Nanobody design against an Enterobacteriaceae DUF7878 domain-containing protein

Target sequence: MERIPGKCEMIIHYKNLSLGALSEGPQLLAEVEGELIISIRGESIFSEKGILLLEFAKEVSSWLSSDNDVFLYESMDFEDSPIIFFQKQPNGLWLIGSAWDRKTYPDIMSDVLKEACKSFINELVDDLKSYGLDCKCYLQSL

Starting nanobody (VHH), 113 residues: DVQLVESGGGLVQPGGSLRLSCAASESGYLSGRSAWYRQGPGEQRELVAVIYRRGSTKYADSVKGRFTISRDNAKNMVYLLMSNLRPEDTAVYYCNRYDREPWGQGTQVTVSS

Predicted structure:
Amino acid sequence: MERIPGKCEMIIHYKNLSLGALSEGPQLLAEVEGELIISIRGESIFSEKGILLLEFAKEVSSWLSSDNDVFLYESMDFEDSPIIFFQKQPNGLWLIGSAWDRKTYPDIMSDVLKEACKSFINELVDDLKSYGLDCKCYLQSL
Amino acid sequence: DVQLVESGGGLVQPGGSLRLSCAASESGYLSGRSAWYRQGPGEQRELVAVIYRRGSTKYADSVKGRFTISRDNAKNMVYLLMSNLRPEDTAVYYCNRYDREPWGQGTQVTVSS
């Protein structure tokens, strides 16, 4: 069975960044919201408003640093979990999905996934810096 | 910074009902996770009910089937409908997103025969 030719592109991005009260410490994780969007090969496979973007970034950065074969995003604002998961398969490709949708995406290369995650984190860091917020203390080193 | 205002408490006989209301000074503050807590005399504050962003709910075992948390996002209001009240439900009731600052004054519920 042939793989799809060309780049397998994954994008993790957000829009409509919304900031609540600017407070230090763990409370800031609850004050940074936005619509989180994950696209694979041009298809939006996840799109949800009201995601705690800094909370998500914190969890992704921790997973990136750990080199773990499983990522499960659980949010304090949502009961159903995992909202987003990544799972490395025996063939070395990653399965991506959500508890909110039966469809999964099993053919994502590790470097594509990790670069999408890093790009999202860097974009959020830059956005928050433009509001005068230094959020690096919540994030693992990339 | 954000102010939380609870209302609707009062004195009621066992078996009675009350509807508590919660407002926040910041628009959208209660649109994610919102919860009711209560604190009886000499007791620690305990979680009573939670409503999550997508509307699912959870309840403490002691109030399941008697209490209902709900939310009206257009009005920035969270509610707790309390039915079949018992003396052990006597407490000051608070709303919040999480078990941490800021806290409102709370609203007293007293259930006595």

The site includes the target's M76 to E79 loop, the helical residues P26, Q27, A30 and E31, the strand residues E33, E48 and G50, and the loop residues S18 to A21 and W100. It mixes acidic side chains with nonpolar ones. The starting nanobody meets it mainly through CDR2, with help from CDR3 and one CDR1 residue. Numbering is sequential along each chain and follows no antibody scheme. All structures and effects on binding are computed predictions, not measurements.

Variant 1. With Y52L in CDR2 and Y98W in CDR3, predicted affinity falls far below that of the starting design. Binder Y52 lies against target D77, F78 and E79, while Y98 contacts target A30 and M76 and hydrogen bonds to D77. The pair removes one ring and both hydroxyls, and the complex cannot be placed reliably. Either substitution could be responsible, and neither is kept.

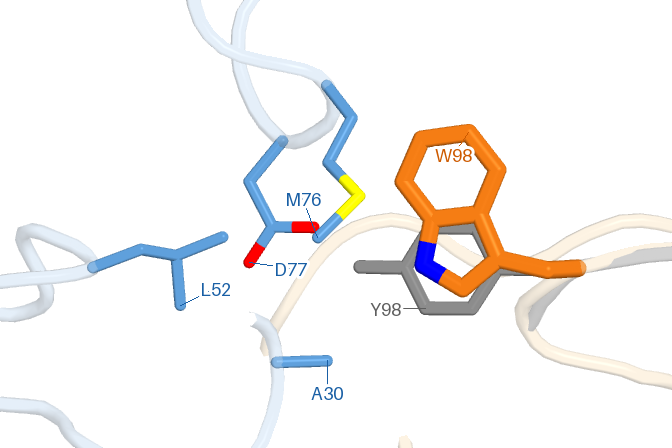
Y98W laid onto the earlier pose beside target A30, M76 and D77, with the old side chain gray, the new one orange and target residues blue. In every panel, a dashed line is a polar contact in that particular model; the text follows the consensus of the predictions, so the two can differ.

Variant 2. R33M in CDR1 improves predicted binding. The backbone hydrogen bond to target D77 survives, although the arginine's packing against it goes. Binder R97 meanwhile moves its salt bridge from target E31 to D77. R33 forms no salt bridge of its own, so removing its charge may leave D77 more available to R97. This becomes the best design so far.

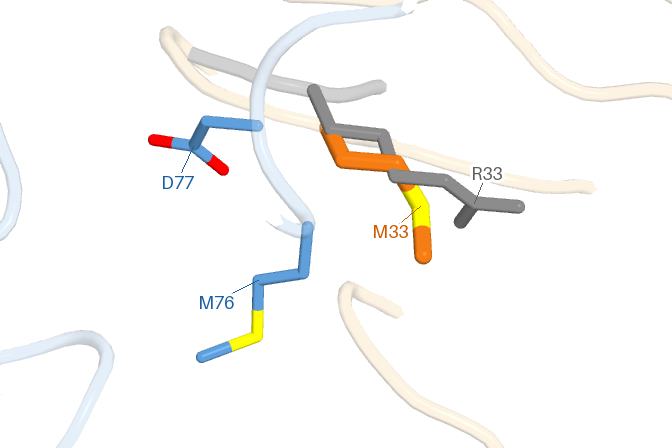
R33M beside target M76 and D77.

Variant 3. Combining R53K in CDR2 with R97P in CDR3 sharply reduces predicted binding. Binder R53 forms salt bridges with target E33 and D77, hydrogen bonds to the G50 backbone and rests on F78; R97 also pairs with D77. No dependable pose remains. Lysine offers fewer hydrogen bond donors, and proline removes a charge and constrains the backbone, so both are plausible causes. Both are dropped.

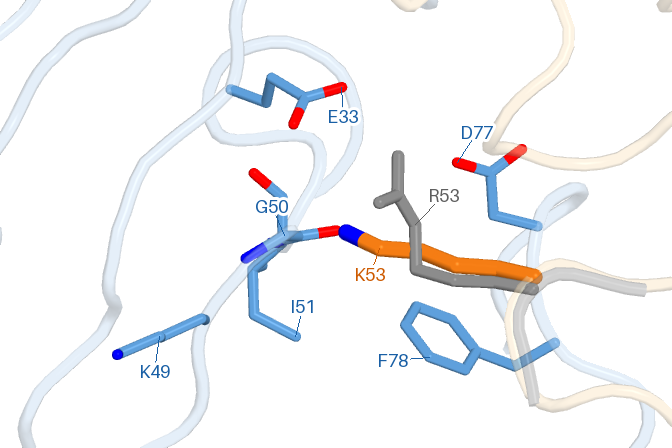
R53K laid onto the earlier pose among target E33, G50, D77 and F78.

Variant 4. The CDR2 pair Y52N and S56L scores far below the best design so far. Asparagine has much less surface than binder Y52 to lay against target D77 to E79, and leucine cannot reproduce the hydroxyl's hydrogen bond from S56 to E79. The binding position becomes uncertain, and the two effects cannot be separated. The pair is discarded.

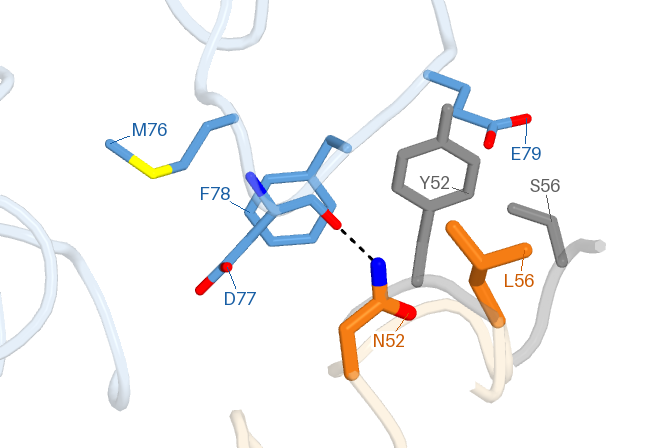
Y52N and S56L next to target D77, F78 and E79.

Variant 5. After K58E in CDR2, predicted affinity decreases steeply. Binder K58 lies against target E79, and in the starting design it also forms a salt bridge there. With glutamate, no trustworthy arrangement of the complex emerges. Repulsion between two neighboring carboxylates is the likely reason, and the lysine stays.

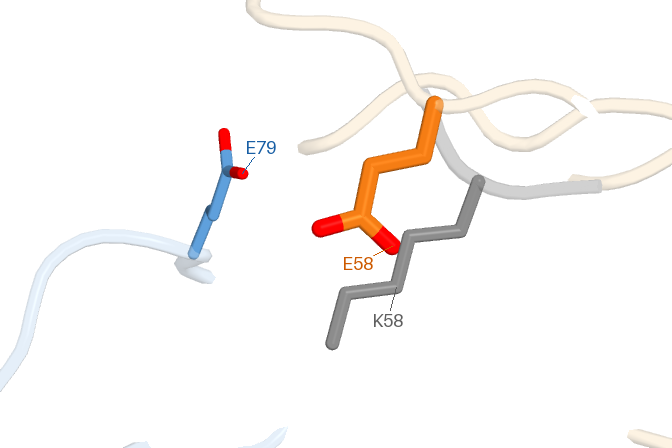
K58E beside target E79.

Variant 6. S27Q and S34A, both in CDR1, together raise predicted affinity. Neither position touches the target consistently before or after, and the one contact change is the return of binder R97 from target D77 to E31. That does not explain the gain, which might come from the shape of the loop. Both substitutions are carried forward, with their separate contributions unknown.

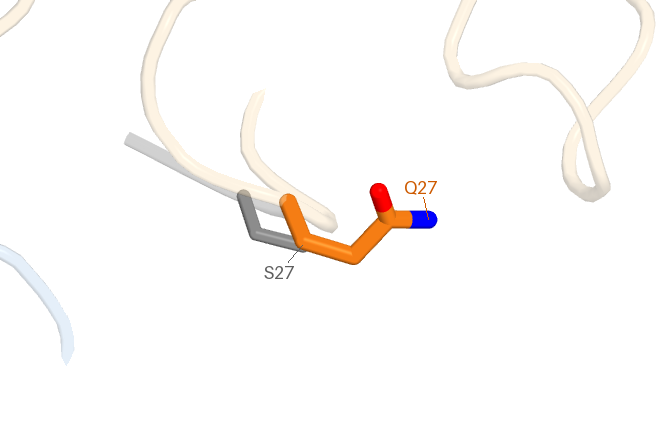
S27Q, with no target residue close enough to be drawn.

Variant 7. When Y52R in CDR2 accompanies Y98L in CDR3, predicted binding is greatly reduced. Arginine replaces the binder ring covering target D77 to E79, and leucine lacks the hydroxyl that links Y98 to D77. The variant finds no convincing pose despite adding positive charge near acidic residues. Lost aromatic packing may outweigh that attraction. Both tyrosines are retained.

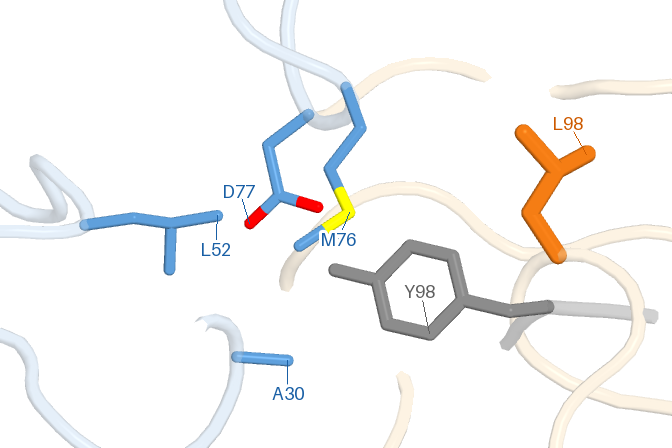
Y98L laid onto the earlier pose beside target A30, M76 and D77.

Variant 8. With Y29R in CDR1, predicted affinity increases. The tyrosine has no lasting contact, whereas the arginine forms salt bridges with target E31 and E33 and hydrogen bonds to the S18 side chain and the backbones of S18 and E31. Its long reach and multiple donors appear well matched to this acidic patch. Binder E26 also loses its contacts with target A21 and no longer sits close to the like-charged E31, which may help. This is now the best design so far.

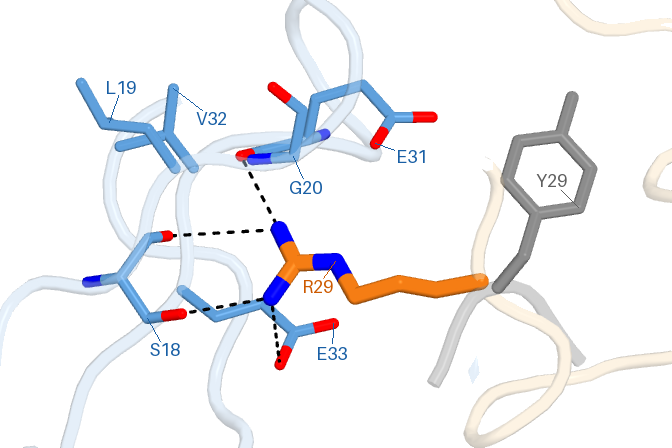
Y29R among target S18, L19, G20, E31 and E33.

Variant 9. R29Q, at the same CDR1 position, lowers predicted affinity. Glutamine keeps none of the arginine's contacts with target S18, E31 and E33. It can donate hydrogen bonds but is shorter and uncharged, which suggests that polarity alone is insufficient here. Binder R29 stays.

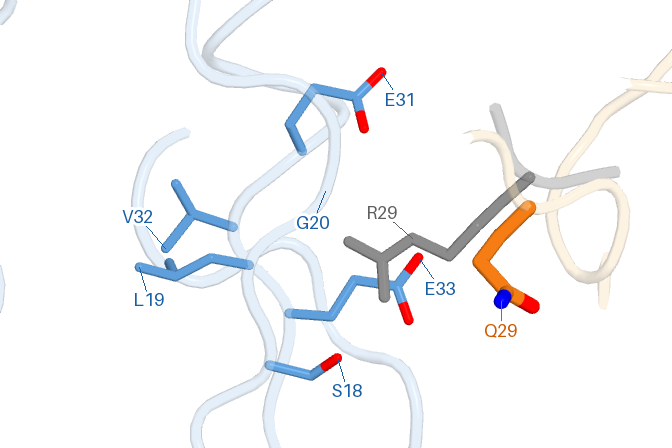
R29Q near target S18, E31 and E33.

Variant 10. Predicted affinity falls a long way with R97I in CDR3. Binder R97, which pairs with target D77 again in the best design so far, gives way to a side chain with no consistent contact. Binder Y98 gains packing on D77, evidently a poor replacement for the salt bridge. The position seems to need a positive charge within reach of D77 or E31, and the arginine is kept.

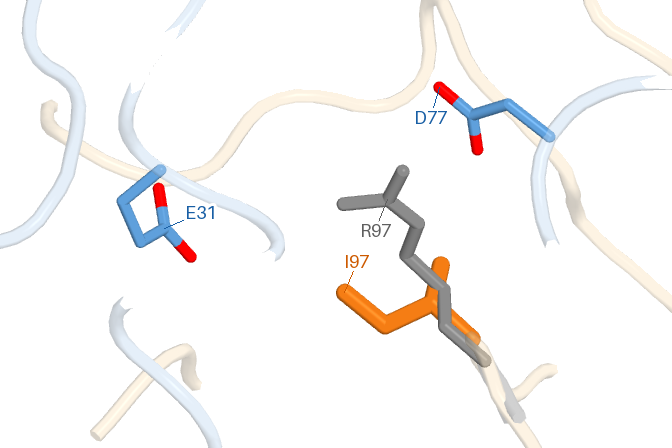
R97I near target E31 and D77.

Variant 11. The CDR3 substitution P102Y scores below the best design so far. Binder P102 only grazes target Q27, and the larger tyrosine establishes no contact. Binder R100 gains packing on Q27, but E101 loses a backbone hydrogen bond to it. Proline may matter by holding the neighboring backbone in place, and it is retained.

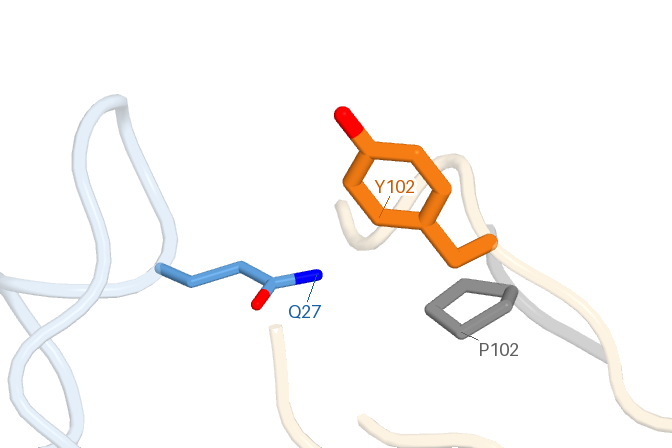
P102Y near target Q27.

Variant 12. R54K in CDR2 leaves predicted binding essentially unchanged. Both side chains lie against target F78 and W100. Lysine adds a salt bridge with E48, which arginine makes in the starting design but not in the best design so far. The extra contact brings no evident benefit, and either long, basic residue appears to fit. Binder R54 remains.

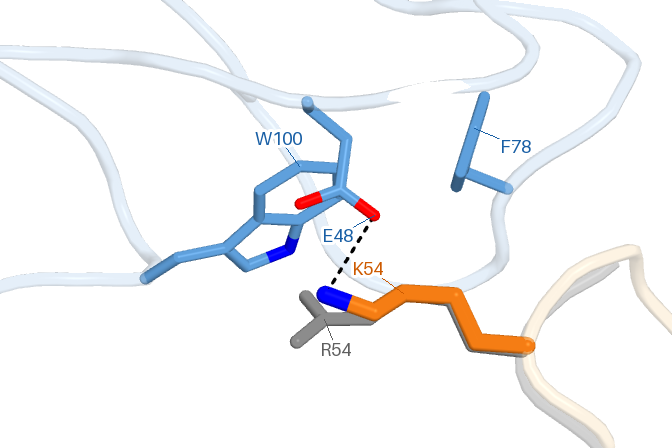
R54K beside target E48, F78 and W100.

Variant 13. With Y98L alone in CDR3, predicted affinity decreases. Leucine keeps target M76 and exchanges A30 for P26 and Q27, but loses the hydrogen bond to D77. Binder R29 shifts toward target S18 to G20, giving up its hydrogen bond to the E31 backbone, and binder E101 loses its bond to Q27. Tyrosine probably serves as both packing surface and polar anchor, and it stays. The milder loss than in variant 7 suggests that Y52R adds to the damage there.

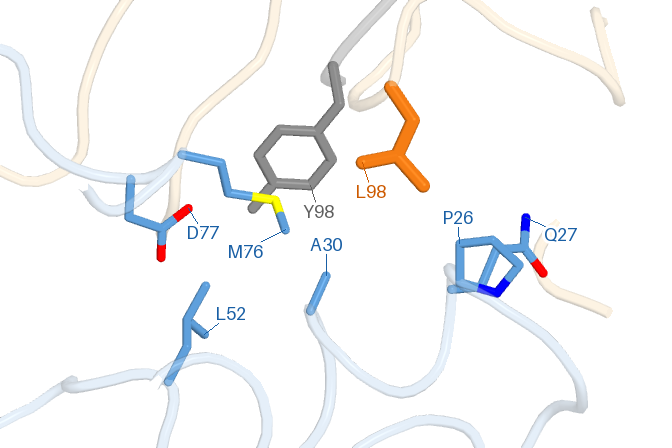
Y98L among target P26, Q27, A30, M76 and D77.

Variant 14. R29E in CDR1 reduces predicted binding. Glutamate makes none of the arginine's bonds to target S18, E31 and E33, and new packing of binder Y98 on target D77 does not compensate. Like tyrosine and glutamine, it stays unengaged, so the cost may lie more in lost attraction than in repulsion. It is not adopted.

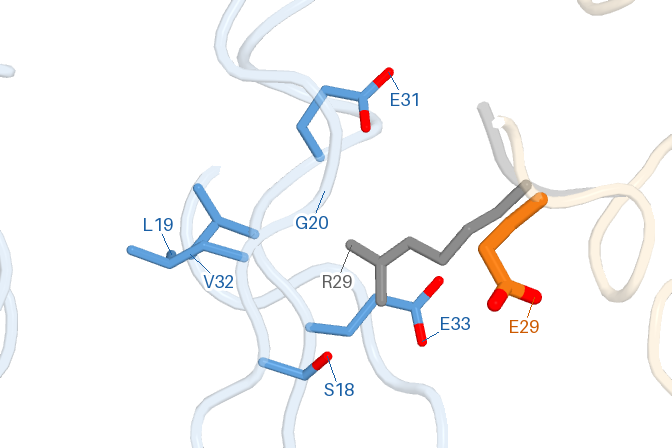
R29E near target S18, E31 and E33.

Variant 15. For R29K together with G32E, both in CDR1, predicted affinity drops heavily. Lysine preserves the charge facing target E31 and E33, though with fewer donors. Glutamate adds bulk and negative charge where binder G32 just brushes target D77. The complex has no well-defined pose. Crowding and repulsion at D77 are plausible, but lysine is not tested separately. Neither is kept.

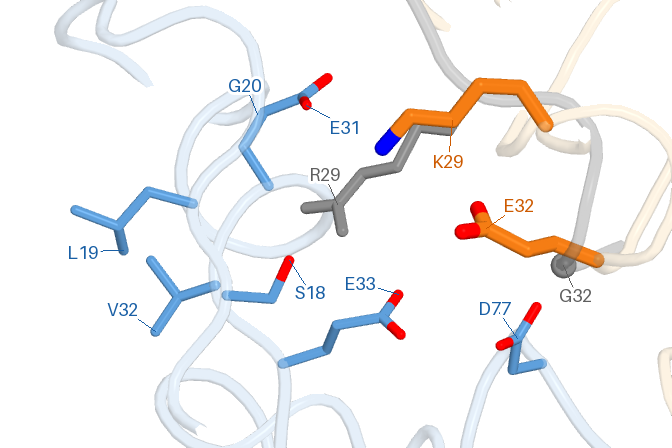
R29K and G32E near target S18, E31, E33 and D77.

Variant 16. M33F in CDR1 with Y52R in CDR2 scores far below the best design so far. Binder M33, which by now packs on target D77 as well as making its backbone hydrogen bond, becomes a rigid ring, and the Y52 ring against D77 to E79 is lost. The nanobody's placement is again unresolved. All four variants that replace Y52 fare this poorly, though each includes a second substitution. Both changes are set aside.

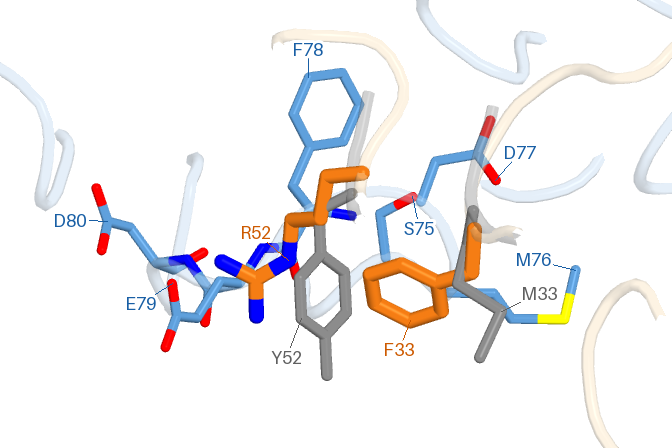
Y52R and M33F laid onto the earlier pose along target M76, D77, F78 and E79.

The best design overall is variant 8, carrying S27Q, Y29R, R33M and S34A. Its predicted affinity is far above that of the start, and its modelled interface is moderately confident.

Final sequence: DVQLVESGGGLVQPGGSLRLSCAASEQGRLSGMAAWYRQGPGEQRELVAVIYRRGSTKYADSVKGRFTISRDNAKNMVYLLMSNLRPEDTAVYYCNRYDREPWGQGTQVTVSS

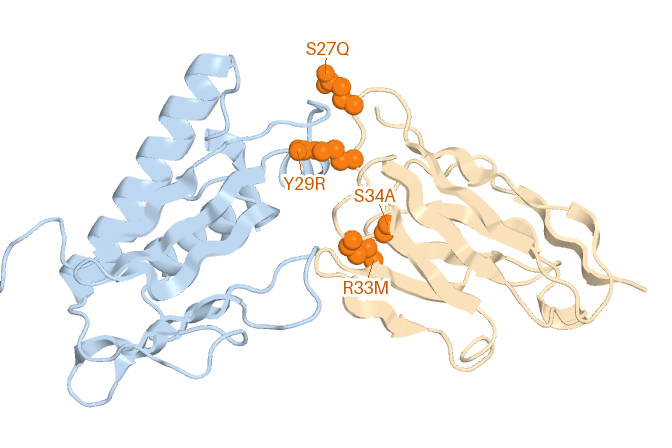
The final complex, with the target pale blue, the binder pale orange and side chains that differ from the start as orange spheres.

Against this target, the predictions favor positive charges placed where they reach specific carboxylates: binder R29 at target E31 and E33, R97 at D77 or E31, and K58 at E79. Binder R53 links target E33 and D77, and S56 hydrogen bonds to E79, although neither is tested alone. Charge is not favored everywhere, since methionine does better than arginine at binder position 33, and position 54 accepts arginine or lysine against target F78 and W100.

The predictions also favor binder Y98, which combines packing on target M76 with a hydrogen bond to D77, and, on less direct evidence, Y52 across D77 to E79. Binder P102 is worth keeping, as is the Q27 and A34 pair, despite little or no contact. They disfavor glutamate at binder positions 29 and 58, and possibly 32, as well as neutral replacements for R29 and R97 and swapping either tyrosine for a nonaromatic side chain.